User: The target is a glucose/sorbosone dehydrogenase domain-containing protein from Dictyobacter aurantiacus: MRGGAFEQDRYLNVPPHMQISVYTRIPKARFMAVTPAGDLLVSVPDEGKVDLVRSNQQGNPDVSTFVSGLRRPQDIVFHTIDQQTYVYISETNQIDRFLY
The starting antibody Fv is: VH: QVQLQQSDAELVKPGASVKISCKASGYTFTHWEMHWAKQKPEQGLEWIGYINPRNGRIKYNEKFKGKATLTADKSSSTAYMQLNSLTSEDSAVYFCKRQGHEHWGQGTTLTVSS VL: DIQMTQSPASLSVSVGETVTITCRASENIDDSLAWYQQKQGKSPQLLVYAADVLADGVPSRFSGSGSGTQYSLKINSLQSEDFGSYYCQHSYDDPYTFGGGTRLEIK

In silico complex, binder last:
């Protein structure tokens, strides 16, 4: 693992039938949610953003900014109402809703 | 490349007002807060406040309420800070800074002189 | 308001020495802390964010550490280009206050 909190190797105990690997590195990531398409949204409160992590063919996942300008975004929840899927993102003082 | 280009240095008289601009490029202006900071020549940095260009939300450090007024113009991707009722204590370099940690304007020097 | 107490205010050291600058927050800031270097007449430049993440292009002789209310910037094997002023700033909640600064002078 590299990059601040990830600059040192880490050794973890895992159950015998499981394997562990580093999928991607996003410093100070807090919460994540799986999108309807199977990608990840990851909140980064210190930077005021939620990143989108998308698998690509055979390489490291692509990381891009999904939404920004937020106040310490934390939890992320998907919910479908009347055939419209929304993502809800909590900020310090409010819950935002985005049409997905 | 993200760039924040501030307006030129100002020399003004006490009691006047000044409006400092910060023109953003290289990113979507409405997606990030714009913060402002003050630095007196021999002193440290003070946070003034921010504006969110998307929704107009503004927060001020209490020390600067009434002194500073923050605005943003989406069509020109430019943030503004107006400073009112200038005194010599307002002589400083003023920086704009995009939300996050990395992107600062080059600074605008304000000199308030009789 | 969260206050940041930075120390020392100044120090004079020789090239090759190790320097440590500290910032203490008046309350927990959950590693939401950045360190900046500022050269005379220039804007601040990011060294470290999130308490311990080195910014792109910053030499590895710089490192950040700490948690909760106590944080440090360390410069190993000081180089002549490292002189200038250093500031911490938290990004936990407004107002986003700065530390008082540290002037680093090369002996």
């Amino acid at each position: 693992m590299r990059g601040g909190a990830f600059e040192q190797d880490r050794y973890l105990n895992v159950p015998p039938h499981m394997q562990i690997s580093v999928y991607t590195r996003i410093p100070k990531a807090r919460f994540m949610a799986v999108t309807p398409a199977g990608d990840l949204l990851v909140s980064v409160p210190d930077e005021g953003k939620v990143d989108l992590v998308r698998s690509n063919q055979q390489g490291n996942p692509d990381v891009s900014t999904f939404v920004s300008g937020l106040r310490r975004p934390q939890d992320i929840v998907f919910h479908t109402i009347d055939q419209q899927t929304y993502v809800y993102i909590s900020e310090t003082n409010q819950i935002d809703r985005f049409l997905y | 490349q993200v760039q924040l280009q501030q307006s030129d240095a100002e020399l003004v008289k006490p009691g006047a007002s000044v409006k400092i601009s910060c023109k953003a490029s290289g990113y979507t202006f409405t997606h990030w807060e714009m913060h402002w900071a003050k630095q007196k020549p021999e002193q440290g940095l003070e946070w003034i406040g921010y504006i969110n260009p998307r929704n107009g939300r503004i927060k001020y450090n209490e020390k600067f309420k009434g002194k500073a007024t923050l605005t943003a113009d989406k069509s020109s991707s430019t943030a503004y800070m107006q400073l009112n009722s200038l005194t010599s204590e307002d002589s400083a370099v003023y920086f704009c800074k995009r939300q996050g940690h990395e992107h600062w304007g080059q600074g605008t020097t304000l000199t308030v002189s009789s | 308001d969260i206050q940041m107490t930075q120390s020392p205010a100044s120090l004079s050291v020789s090239v090759g020495e190790t320097v440590t600058i500290t910032c203490r927050a008046s309350e927990n800031i959950d590693d939401s802390l950045a360190w900046y270097q500022q050269k005379q007449g220039k804007s601040p430049q990011l060294l470290v964010y999130a308490a311990d993440v080195l910014a792109d292009g910053v030499p590895s002789r710089f490192s950040g550490s700490g948690s909760g209310t106590q944080y440090s910037l360390k410069i190993n094997s000081l180089q002549s280009e490292d002189f200038g002023s250093y500031y911490c700033q938290h990004s936990y909640d407004d107002p986003y206050t700065f530390g008082g600064g540290t002037r680093l002078e090369i002996k």
How does it sit?

Expert: All structures and binding effects here are computed; no binder has been made or tested. Numbering is sequential along each chain. Binder residues are marked HC (heavy chain) or LC (light chain), and unmarked ones belong to the target.

The HC lies along Ser68 and the Gly69–Leu70 loop, bonding largely to backbone. LC aspartates pair with Lys28, Arg30, Arg71 and Arg72, while HC His101, LC Ser32 and LC Ser91 hydrogen-bond to Asp46 in a helix.

User: LC Ala50 rests against Lys28, and LC Val53 against Pro27. Should the LC A50Y, LC V53W mutant bind worse than the starting design, our parent sequence?

Expert: Yes, it is predicted to bind worse. No reliable pose emerges; two large rings may crowd this spot.

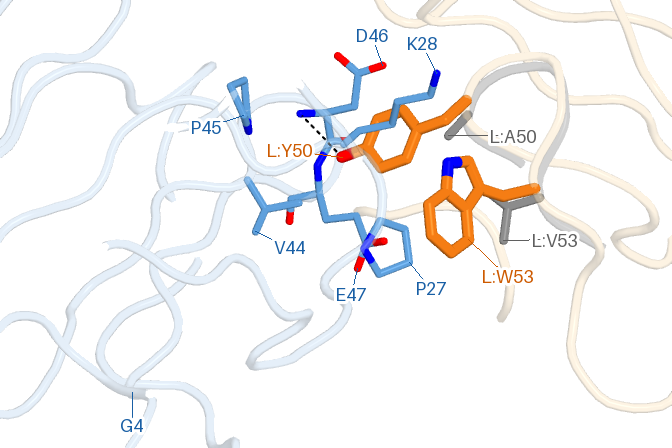
LC A50Y and LC V53W near Pro27 and Lys28, with old side chains gray, new ones orange and target residues blue. Only one of the repeated predictions is pictured each time, with dashes for its possible hydrogen bonds; a bond that most other predictions lack is treated as absent in the text.

User: Give a verdict on HC Y50W, HC R54Y and LC S32K. HC Tyr50 hydrogen-bonds to Arg71, HC Arg54 grazes Val67 and Ser68, and LC Ser32 bonds to Asp46 and Arg72.

Expert: Far looser, by prediction, with an uncertain pose. Lysine beside Arg72 could be repelled, though any replacement may contribute.

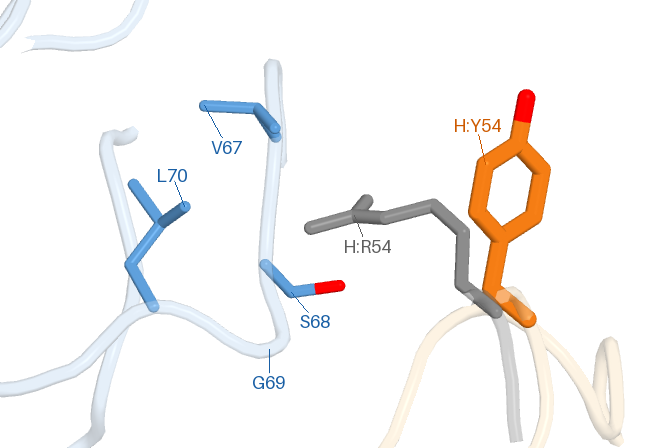
HC R54Y near Val67 and Ser68, overlaid on the parent pose.

User: With LC S32G, LC D94Q and LC Y96W, is binding tightened or loosened? Besides LC Ser32's bonds, LC Asp94 pairs with Arg71, which LC Tyr96 brushes.

Expert: Loosened, the model suggests, without a dependable pose. Removing a hydroxyl and a charge probably weakens the hold on both arginines.

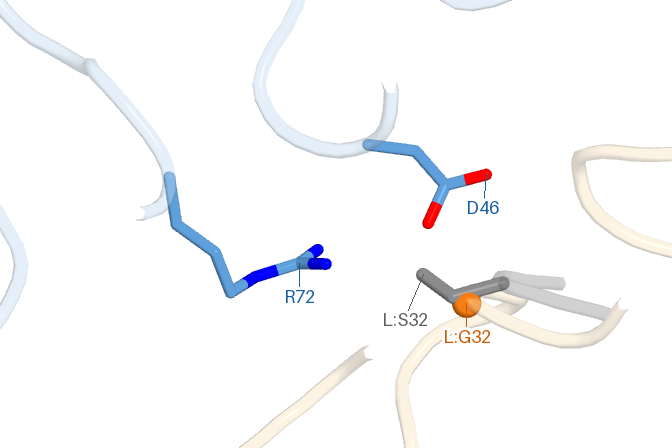
LC S32G beside Asp46 and Arg72.

User: How do HC Y50S, HC N52E and LC V53I affect recognition? The old residues touch Arg71, the Gly69 backbone and Pro27, respectively.

Expert: Predicted recognition suffers, and the placement is unclear. Serine may leave Arg71 uncovered, and glutamate lacks asparagine's hydrogen-bond donor.

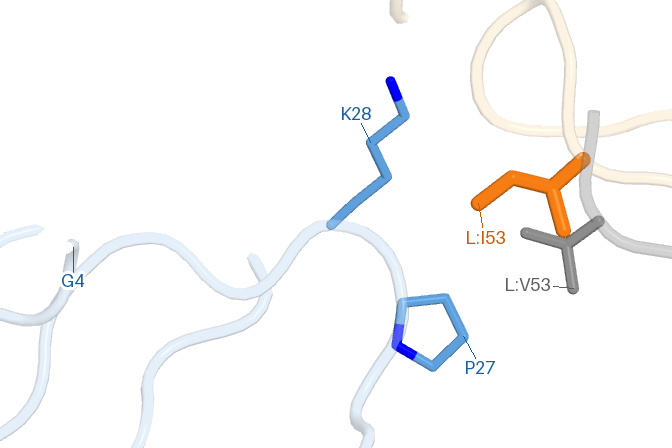
LC V53I near Pro27 and Lys28.

User: Would dropping HC Q99I, LC V53L and LC Y96R mean missing a better binder? HC Gln99 bonds to the Gly69 and Leu70 backbone, LC Val53 meets Pro27, and LC Tyr96 skims Arg71.

Expert: No, predicted binding falls sharply, with no settled pose. Isoleucine's side chain cannot make those bonds, and the added arginine may repel Arg71.

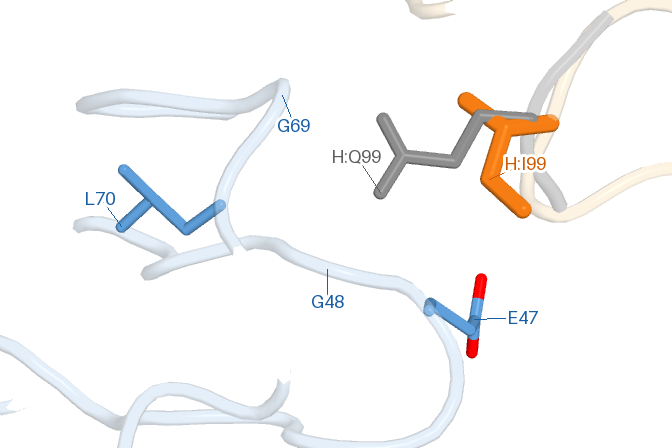
HC Q99I near Gly69 and Leu70, overlaid on the parent pose.

User: Should LC D30E, LC S32D and LC Y49R bind worse than the parent? LC Asp30 pairs with Arg30 and Arg72, LC Ser32 bonds to Asp46 and Arg72, and framework LC Tyr49 grazes Pro27 and Glu47.

Expert: No, it should bind better, and becomes the parent sequence. LC Arg49 forms salt bridges with Asp46 and Glu47 and bonds to Pro27's backbone. LC Asp32 pairs with Arg72, although it sits near the like-charged Asp46. LC Glu30 keeps only Arg72, and LC Ser91 lets go of Asp46. The new charge pairs plausibly outweigh those costs.

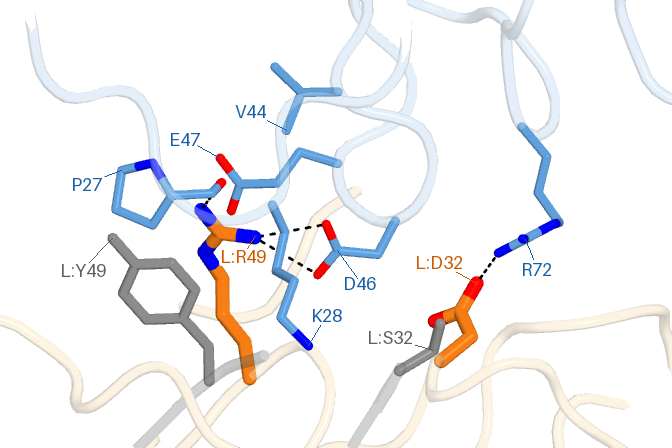
LC Y49R and LC S32D among Pro27, Asp46, Glu47 and Arg72.

User: Tighter, looser or the same with LC E30Y and LC D31E? The old acids pair with Arg72 and Lys28, respectively.

Expert: Looser, as modelled. LC Tyr30 finds no lasting contact, LC Glu31 hardly reaches Lys28, and LC Asp93 loses Arg71. HC His101 gains a bond to Glu47, apparently too little to replace the salt bridges.

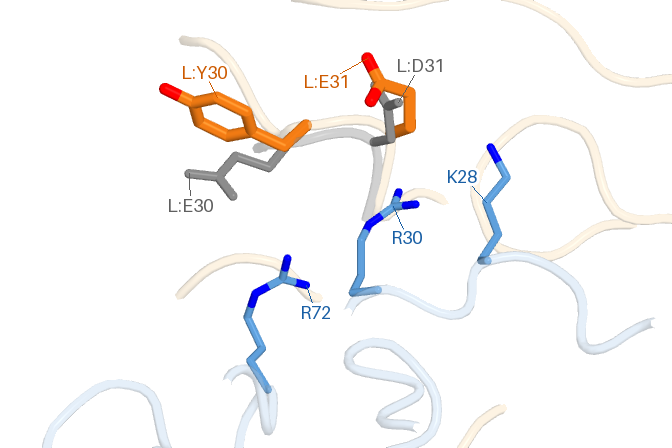
LC D31E and LC E30Y near Lys28, Arg30 and Arg72.

User: Do HC Q99D and LC R49Y tighten or loosen binding? HC Gln99 holds the Gly69–Leu70 loop, and LC Arg49 holds Pro27, Asp46 and Glu47.

Expert: They loosen it greatly in the prediction, and the pose changes. HC Asp99 now meets Arg72 and Gln74, while LC Tyr49 lies against Arg71. Losing both original attachments probably lets the binder shift.

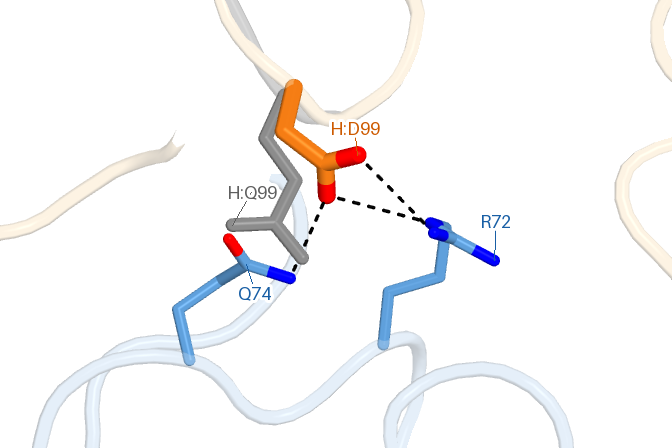
HC Q99D near Arg72 and Gln74, with the parent overlaid on the new pose.

User: What happens to recognition with LC D31Y, LC V53H and LC D93K? LC Asp31 pairs with Lys28, LC Val53 contacts Pro27 and Lys28, and LC Asp93 pairs with Arg71.

Expert: It is expected to suffer badly, and no trustworthy pose appears. Removing two acids and adding lysine likely clashes with this positive surface.

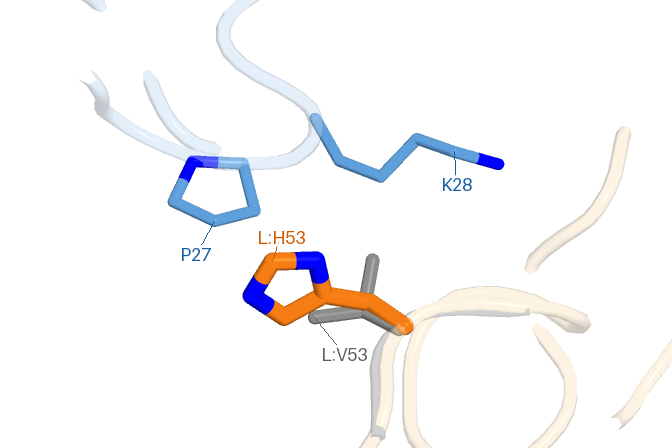
LC V53H near Pro27 and Lys28, overlaid on the parent pose.

User: Would I miss a better binder by skipping HC R54N, HC H101T and LC D32S? HC Arg54 brushes Ser68 and Gly69, HC His101 leans on Asp46, and LC Asp32 touches Asp46 and pairs with Arg72.

Expert: No, modelled binding declines. HC Asn54 has no stable contact and LC Ser32 only grazes Arg72. HC Thr101 bonds to Glu47 and LC Ala50's backbone to Asp46, but these seemingly cannot offset the lost salt bridge.

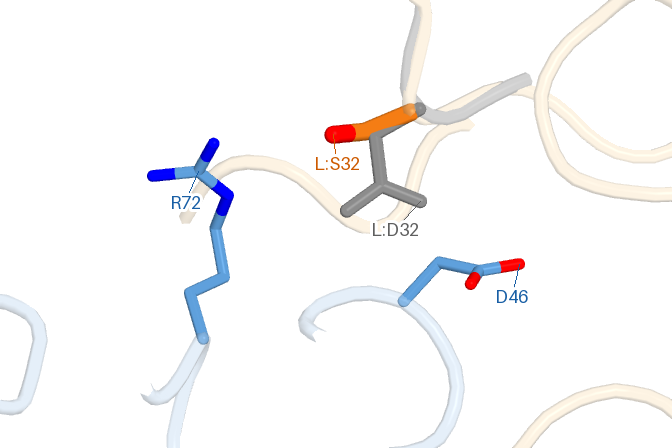
LC D32S beside Asp46 and Arg72.

User: Should HC H31S, LC D94E and LC Y96D bind worse than the parent? HC His31 bonds through its backbone to Ser68 and Gly69, LC Asp94 pairs with Arg71, and LC Tyr96 skims it.

Expert: No, predicted binding improves, making this the parent sequence. HC Ser31 keeps the backbone bonds. LC Glu94, LC Asp96 and HC Glu33 all form salt bridges with Arg71, and HC Tyr50 presses against it, while LC Asp93 disengages. Surrounding that arginine with acids is the likely benefit.

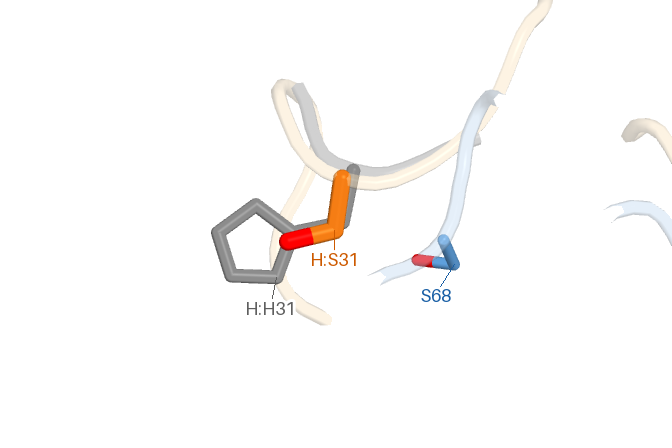
HC H31S beside Ser68.

User: Your verdict on HC E102K and LC A50G? HC Glu102 has no persistent contact, while LC Ala50 touches Lys28 and bonds to it through its backbone.

Expert: Tighter, by prediction, so both enter the parent sequence. LC Gly50's backbone bonds to Lys28 and Asp46, perhaps because losing the methyl allows a closer approach. LC Glu30 regains Arg30, and HC His101 trades its Asp46 hydrogen bond for packing. HC Lys102 stays unengaged, so contacts explain no role for it.

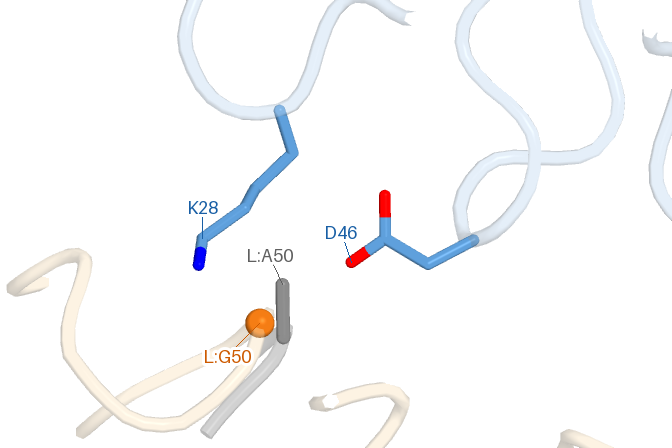
LC A50G beside Lys28 and Asp46.

User: Is binding tightened or loosened by HC Q99N and LC D32E? HC Gln99 bonds to the loop backbone, and LC Asp32 pairs with Arg72 beside Asp46.

Expert: Greatly loosened, the model indicates, leaving the pose unresolved. Both replacements preserve chemistry but alter length, suggesting reach matters at one or both positions.

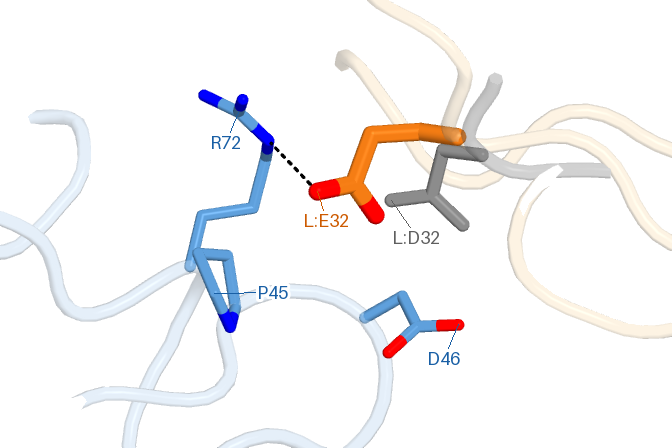
LC D32E near Asp46 and Arg72.

User: How does recognition respond to HC S31L and HC Q99T? HC Ser31's backbone holds Ser68 and Gly69, and HC Gln99 holds Gly69 and Leu70.

Expert: Computed recognition suffers heavily, with no convincing pose. Threonine may be too short to reach the loop, though leucine could also interfere.

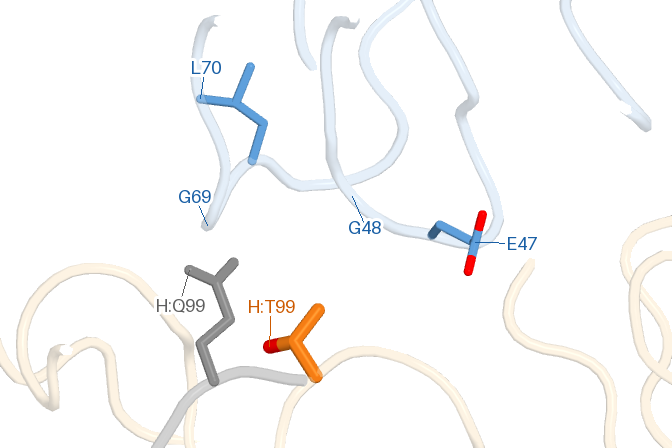
HC Q99T near Gly69 and Leu70.

User: If I drop LC R49Q, LC D52P and LC Y92F, do I lose a better binder? LC Arg49 grips Pro27, Asp46 and Glu47, LC Asp52 pairs with Lys28, and LC Tyr92 lies against Arg72.

Expert: No, expected binding is much weaker. LC Gln49 touches Pro27 and bonds to Glu47 without salt bridges, LC Pro52 loses contact, and LC Phe92 scarcely meets Arg72. LC Glu30 and LC Asp31 also lose their salt bridges. New bonds, including LC Asp32 to Lys28, apparently cannot repair the network.

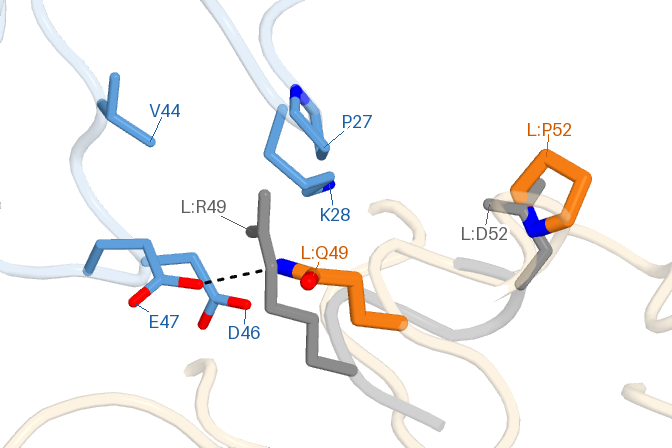
LC R49Q and LC D52P near Lys28, Asp46 and Glu47.

User: Should HC H101Y, LC R49E and LC E94R bind worse than the parent? The old residues contact Asp46, the Asp46–Glu47 pair and Arg71, respectively.

Expert: Yes, far worse in the prediction, with no reliable placement. Both charge reversals probably turn attraction into repulsion.

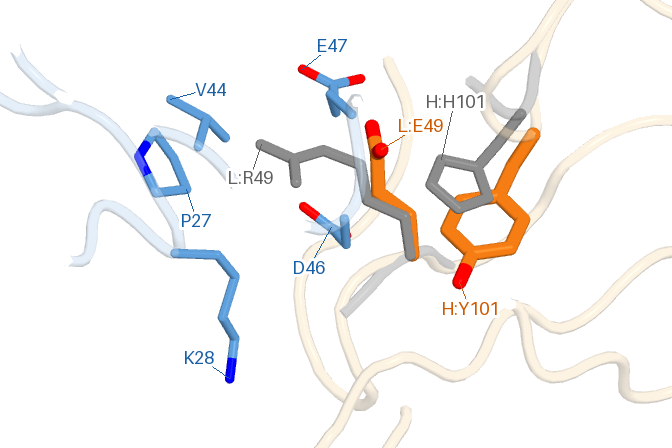
LC R49E and HC H101Y near Asp46 and Glu47, overlaid on the parent pose.

User: Which design comes out best?

Expert: The one carrying HC H31S and E102K with LC D30E, S32D, Y49R, A50G, D94E and Y96D. It is predicted to bind far better than the start, with moderate confidence in its interface.

Its sequence is: VH: QVQLQQSDAELVKPGASVKISCKASGYTFTSWEMHWAKQKPEQGLEWIGYINPRNGRIKYNEKFKGKATLTADKSSSTAYMQLNSLTSEDSAVYFCKRQGHKHWGQGTTLTVSS VL: DIQMTQSPASLSVSVGETVTITCRASENIEDDLAWYQQKQGKSPQLLVRGADVLADGVPSRFSGSGSGTQYSLKINSLQSEDFGSYYCQHSYDEPDTFGGGTRLEIK

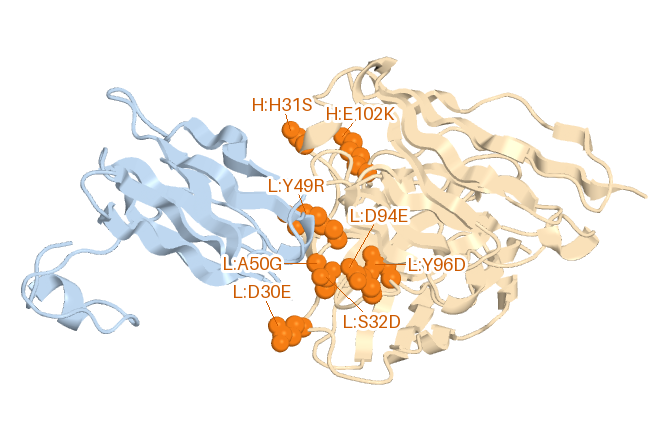
The final complex, with the target pale blue, the binder pale orange and changed side chains as orange spheres.

User: What does this target want from a binder?

Expert: The predictions favor matched charges: acids at LC 94, LC 96 and HC 33 around Arg71, at LC 30 and LC 32 for Arg72, and at LC 31 and LC 52 for Lys28. Arginine at LC 49 complements Asp46 and Glu47. They also favor glutamine at HC 99 and asparagine at HC 52 for the loop backbone, tyrosines at HC 50 and LC 92 against the arginines, and compact residues at LC 50 and LC 53.

They argue against positive charges facing Arg71 or Arg72, bulky rings beside Pro27 and Lys28, and replacing HC Gln99 or LC Arg49. Every mutant combines replacements, so each individual preference remains an inference.